Client: The target is a NIPSNAP domain-containing protein from an Actinomycetota bacterium: MGKRVFVNYYFRVKFGQGVKASKYFEEIKAEALKLGISDVHMGTVEIGSNALSTYFSLIFEDADAFGRQWGGGSEYQVKSADWKALFKRISEEPSQVYERVGADLIYEQ

The starting minibinder is: SEETIEKLKKVAEKYKVNENDKEKVLRILEFLAEFNPSDPSVIGILEFLVKNGDMFDLSEKTVQLLKVFIEGLEKGESVEELIEIIEEIEV

This is the structural model for those sequences.
Amino acid sequence: MGKRVFVNYYFRVKFGQGVKASKYFEEIKAEALKLGISDVHMGTVEIGSNALSTYFSLIFEDADAFGRQWGGGSEYQVKSADWKALFKRISEEPSQVYERVGADLIYEQ
Amino acid sequence: SEETIEKLKKVAEKYKVNENDKEKVLRILEFLAEFNPSDPSVIGILEFLVKNGDMFDLSEKTVQLLKVFIEGLEKGESVEELIEIIEEIEV
């Protein structure tokens, strides 16, 4: 098994929007798994520089998988019609649901 | 290649790249060398960082350097060659 790669996205869910945000993250998880991404983890950062944010981690089995599945050229990120529809909805609706805080690219040691 | 060296020198001068900027891009290249993904995946990872630079808080300097690396890789240069080249650029 190769060393994994994590792409962590951090969002701050707006007050009162927890249920809607959870639904969006569940839909993102389902679509990512359809794309062949190894796993998706979600959680809340309670302590740290991104405290009080929700994190969403895309987990790739190795760097080669990350490059093929999530890399540039948008082939992997935008080939799925379901992903495109979900991304459009998430981009148009989330301004009232959450704000994007940042992202990390993490390589397992 | 000499073309990649000249492009890196031009970017370094235009954007006033410093030693910290070199260290940041070296970390990216060293990761690619260590994990050694296939050549298309190397290019894909760099393109991802270029397109999402704001999200990962990458400076414009970093993005411009990564673009030159992509061009070098497309011409058949290796990650290891790019490491050597960027290490030798004086800033």

Consultant: All structures and binding changes here are computed, not measured.

Client: Should the binder mutant F31W+N52Q go into the affinity-maturation round?

Consultant: Yes; predicted binding improves, making it the running best. W31, in helix 2, keeps phenylalanine's contact with target Y107. In helix 3, N52 had no steady partner, whereas the longer Q52 hydrogen-bonds to target Y9. That bond may help, but neither mutation is tested alone.

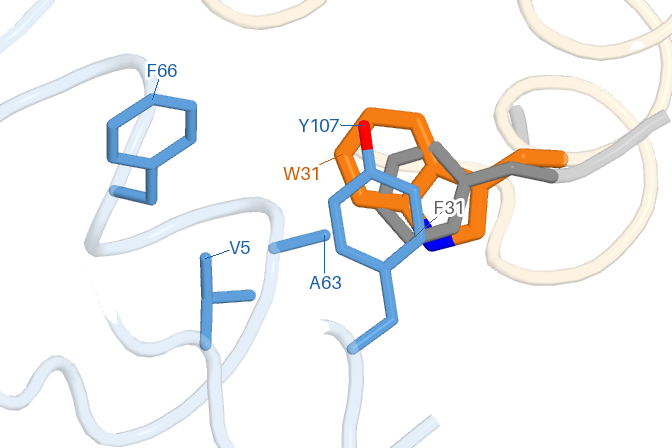
F31W near target F66 and Y107, with the old side chain gray, the new orange and target residues blue. Dashes in these pictures mark polar contacts in a single prediction; the text counts only contacts that most of the models share.

Client: Tell me whether G53S+M55W leaves binding better or worse than the running best.

Consultant: Neither; predicted binding is about equal, so the running best stays. Helix 3 position 53 remains without a partner. W55 keeps methionine's contacts and adds target F11, S91 and G102, but binder G44 loses its backbone hydrogen bond to target G72, perhaps offsetting that.

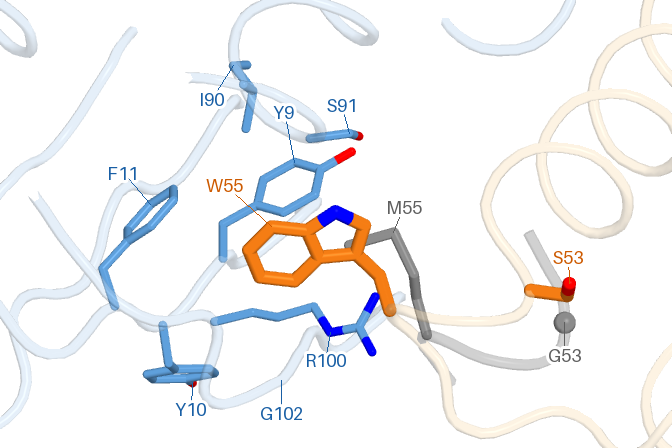
M55W and G53S with target Y9, F11 and R100.

Client: For binding, is W31N+P40Y+K51E an upgrade or a downgrade?

Consultant: A predicted downgrade. In helix 3, Y40 gains target G72 and Y76, and E51 meets target W70. However, the binder shifts, losing hydrogen bonds from S41 and G44, and N31 offers target Y107 much less surface than tryptophan.

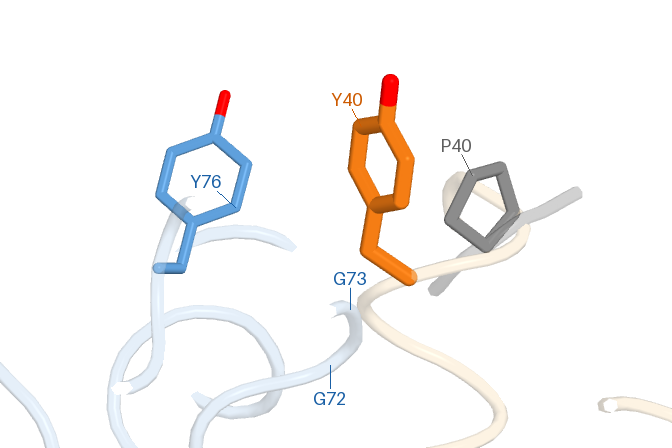
P40Y with target G72, G73 and Y76.

Client: Should I45Y+F48Y+F56L advance?

Consultant: No; predicted binding falls sharply, with no reliable placement of the binder. The original helix 3 residues cover target F66, W70 and L105. Burying hydroxyls or shrinking F56 might spoil that hydrophobic fit.

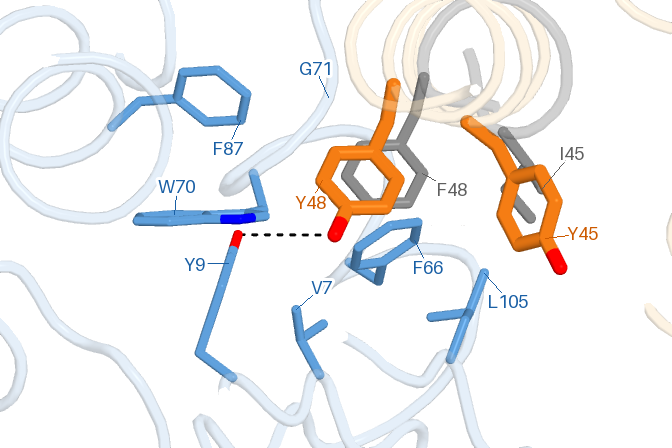
F48Y and I45Y with target F66, W70 and L105.

Client: Does F35R+N36F leave binding better or worse?

Consultant: Far worse in the prediction, and the binding position becomes uncertain. F35, ending helix 2, lay against target K3, while loop residue N36 had no steady partner. Arginine beside lysine could be repulsive, though either mutation may be responsible.

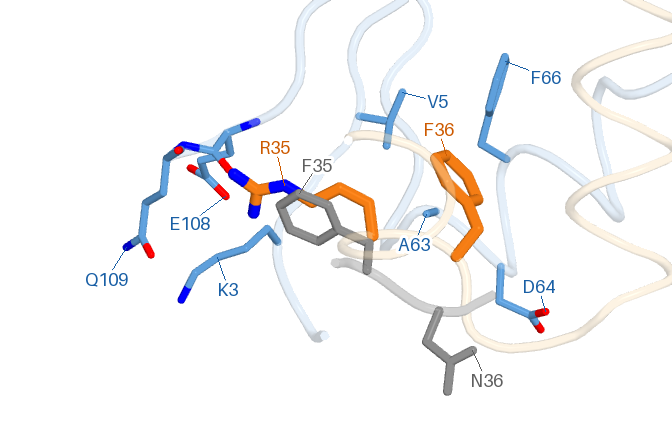
F35R and N36F, overlaid on the earlier pose, with target K3 and D64.

Client: Is W31M+E34V+G44S an upgrade or a downgrade?

Consultant: A downgrade, as modelled. M31 still meets target Y107, and V34 only grazes target K3. S44 adds hydrogen bonds to the backbone of target G67 and G72, but binder S41 loses its hold on target G67 and R68. New bonds can come at a neighbour's expense.

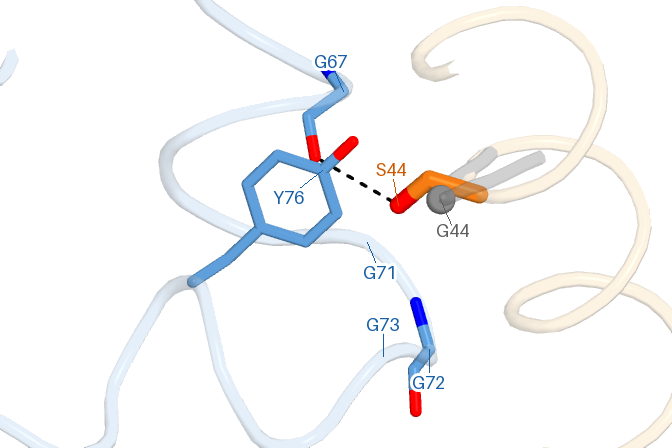
G44S with target G67, G71 and G72.

Client: Should F35D+F48G go into the round?

Consultant: Yes; it is expected to bind better and becomes the running best. Surprisingly, both mutations shed contacts, F35's with target K3 and F48's with target F66 and W70. But binder W31 now reaches target F66 and L105, so removing bulk may let the tryptophan settle in.

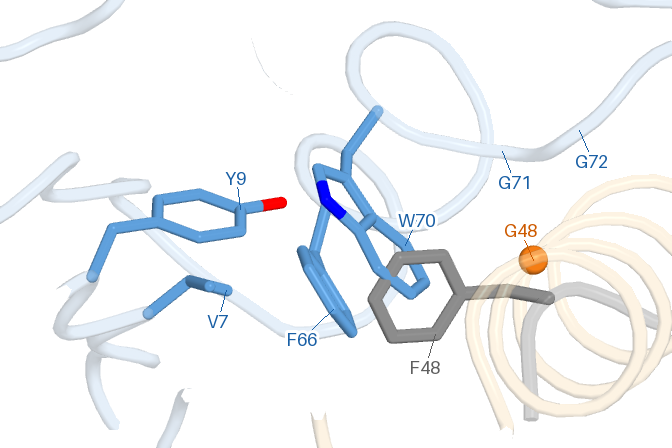
F48G with target F66, W70 and G72.

Client: Is binding better or worse with W31R+L49A?

Consultant: Much worse, by prediction. R31 keeps target Y107 but loses F66 and L105. In helix 3, L49 covered target W70 and L105, whereas alanine only brushes W70. Both mutations probably leave hydrophobic surface poorly covered.

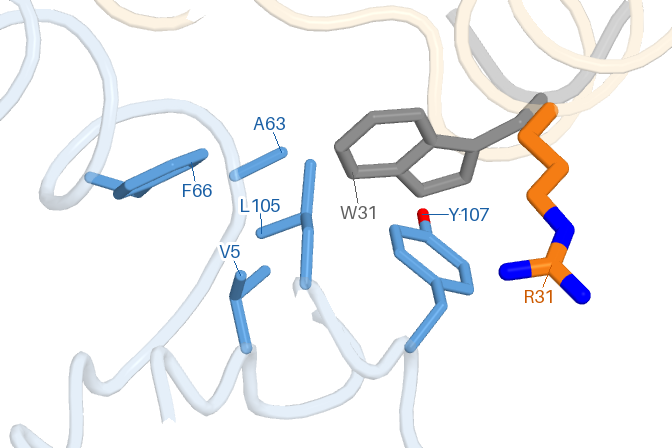
W31R with target F66, L105 and Y107.

Client: Upgrade or downgrade for E47R+M55L?

Consultant: Neither; a predicted sideways move, not carried forward. R47 largely abandons glutamate's contacts with the target's G72 to S74 loop, suggesting they are dispensable. L55 retains methionine's contacts with target Y9 and R100 and the backbone bond to A103.

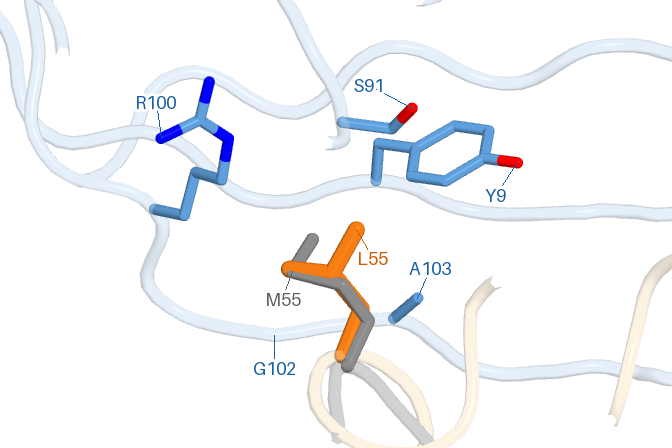
M55L with target Y9, R100 and A103.

Client: Should G44A+L49F+M55K advance?

Consultant: No; it seems to undermine predicted binding. A44 adds loop contacts and F49 keeps leucine's partners. K55, however, loses target Y9 and puts positive charge beside target R100, a plausible cause.

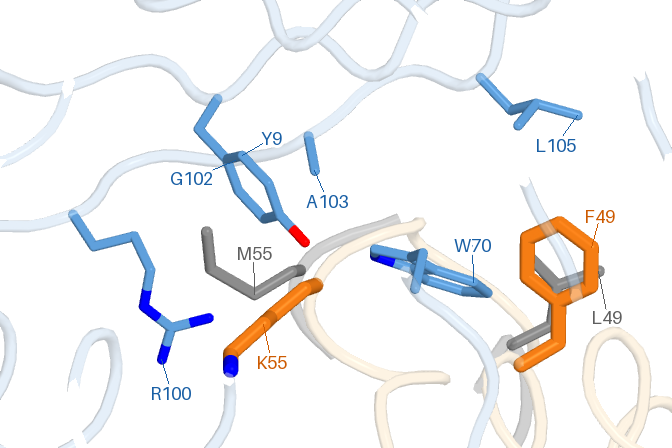
M55K and L49F with target W70, R100 and L105.

Client: Tell me whether W31N+P37V is better or worse.

Consultant: Worse, as computed. N31 loses target F66 and L105 and scarcely reaches Y107. In the loop before helix 3, V37 keeps target A63 but drops proline's contact with D64. Both mutations thin the interface.

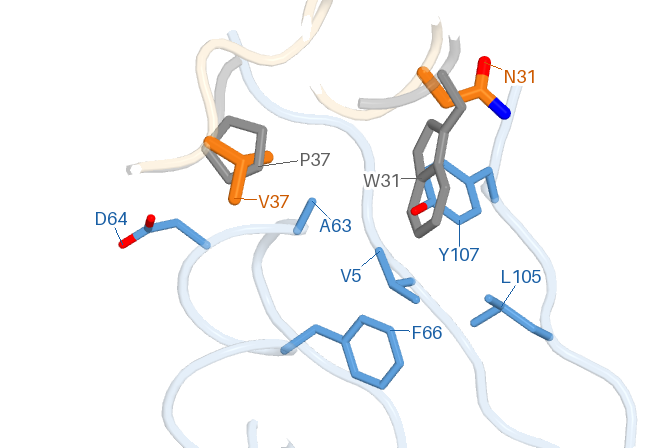
W31N and P37V with target A63, D64, F66 and Y107.

Client: Is S41R+E47Y an upgrade or a downgrade?

Consultant: A large predicted downgrade, with no dependable docking. S41 hydrogen-bonded to target D64 and sat against G67, where arginine may not fit. E47 tolerated replacement earlier, which casts suspicion on S41R without proving it.

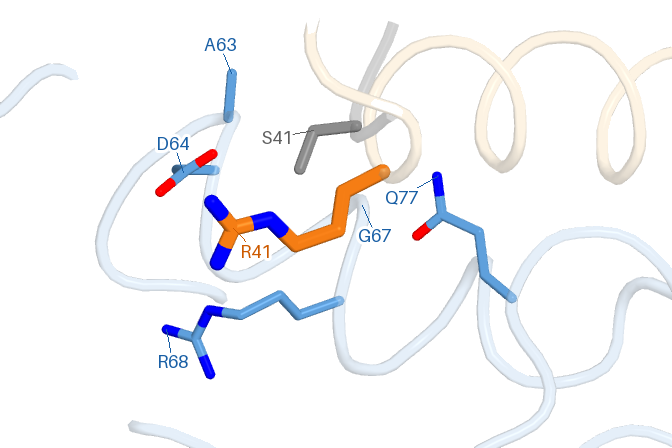
S41R with target D64, G67 and R68.

Client: Should D35A+P40Y+M55W go into the round?

Consultant: Yes; modelled binding rises, giving a new running best. A35 touches target Y107, where aspartate made little contact. Y40 trades proline's contact with target Y76 for R68 and a hydrogen bond to G73's backbone. W55 adds target F11. P40Y and M55W appeared earlier in mutants without a gain, so context seems to matter.

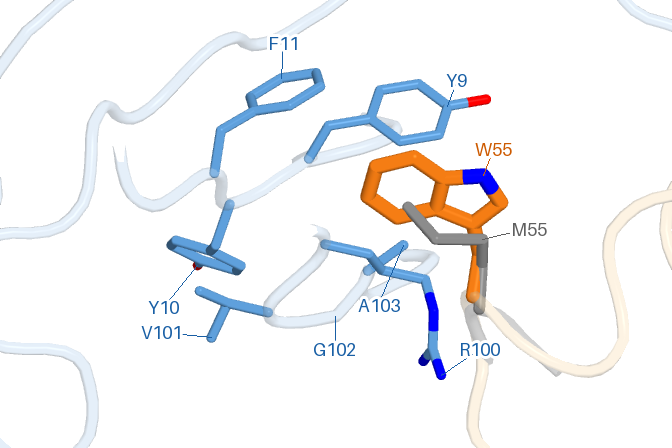
M55W with target Y9, F11, R100 and A103.

Client: Does S41A+I45M+F56Y leave binding better or worse?

Consultant: Far worse, the prediction says. A41 cannot make serine's side-chain hydrogen bond to target D64, M45 loses target G67, and Y56 loses target V7 and L105. The backbone bonds from binder G44 and W55 also vanish, suggesting helix 3 loosens along its length.

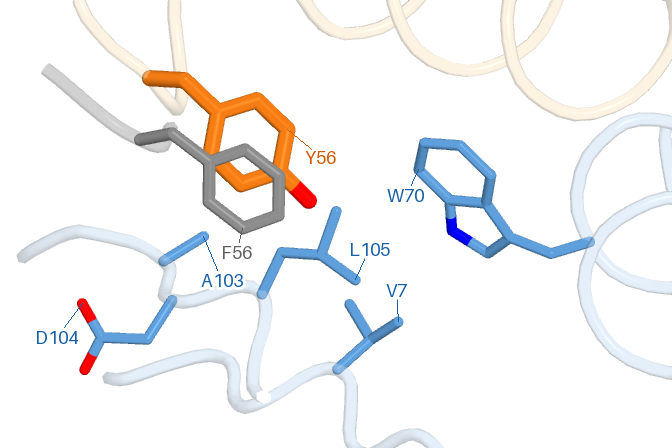
F56Y with target V7, W70 and L105.

Client: Is W31Q+L49F an upgrade or a downgrade?

Consultant: A computed downgrade. F49 keeps target W70 and adds L105, but Q31 gives up target F66 and L105 and hardly meets Y107. As before, losing the large ring is the likely cost.

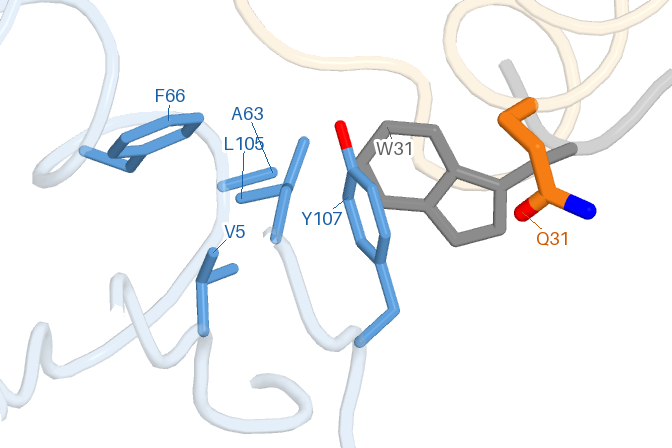
W31Q with target F66, L105 and Y107.

Client: Should P37K+F56L advance?

Consultant: No; predicted binding weakens. K37 swaps proline's packing against target A63 and D64 for a backbone hydrogen bond, while binder S38 loses a bond to D64. The smaller L56 no longer reaches target V7, W70 or L105, probably leaving a gap.

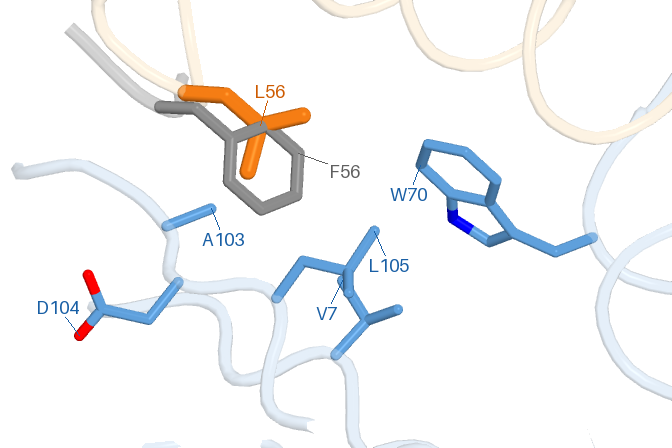
F56L with target V7, W70 and L105.

Client: Which design is best overall?

Consultant: The one carrying F31W+F35A+P40Y+F48G+N52Q+M55W, predicted to bind far better than the start, with a confidently modelled interface: SEETIEKLKKVAEKYKVNENDKEKVLRILEWLAEANPSDYSVIGILEGLVKQGDWFDLSEKTVQLLKVFIEGLEKGESVEELIEIIEEIEV

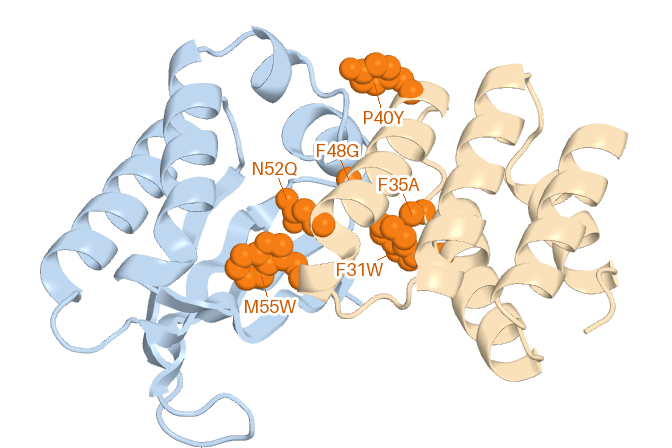
The final complex, target pale blue and binder pale orange, with changed side chains as orange spheres.

Client: What does this target want from a binder?

Consultant: The predictions favor hydrophobic coverage held in place by hydrogen bonds, though mutations always came in groups, so individual roles are inferred. Binder W31 covers target F66, L105 and Y107; F56 covers target V7, W70 and L105; and I45 and L49 meet target F66 and W70, respectively. Position 55 suits a hydrophobic side chain beside target Y9 and R100, with its backbone bonded to A103.

Binder P37, S38 and S41 hold target D64, G44 bonds to target G72, and Q52 to target Y9. Small residues suit binder positions 35 and 48, and Y40 can engage the target's G73 loop. The predictions argue against replacing binder W31 or F56, enlarging G44 or S41, removing S41's hydroxyl, or placing positive charge beside target R100 or, less certainly, K3.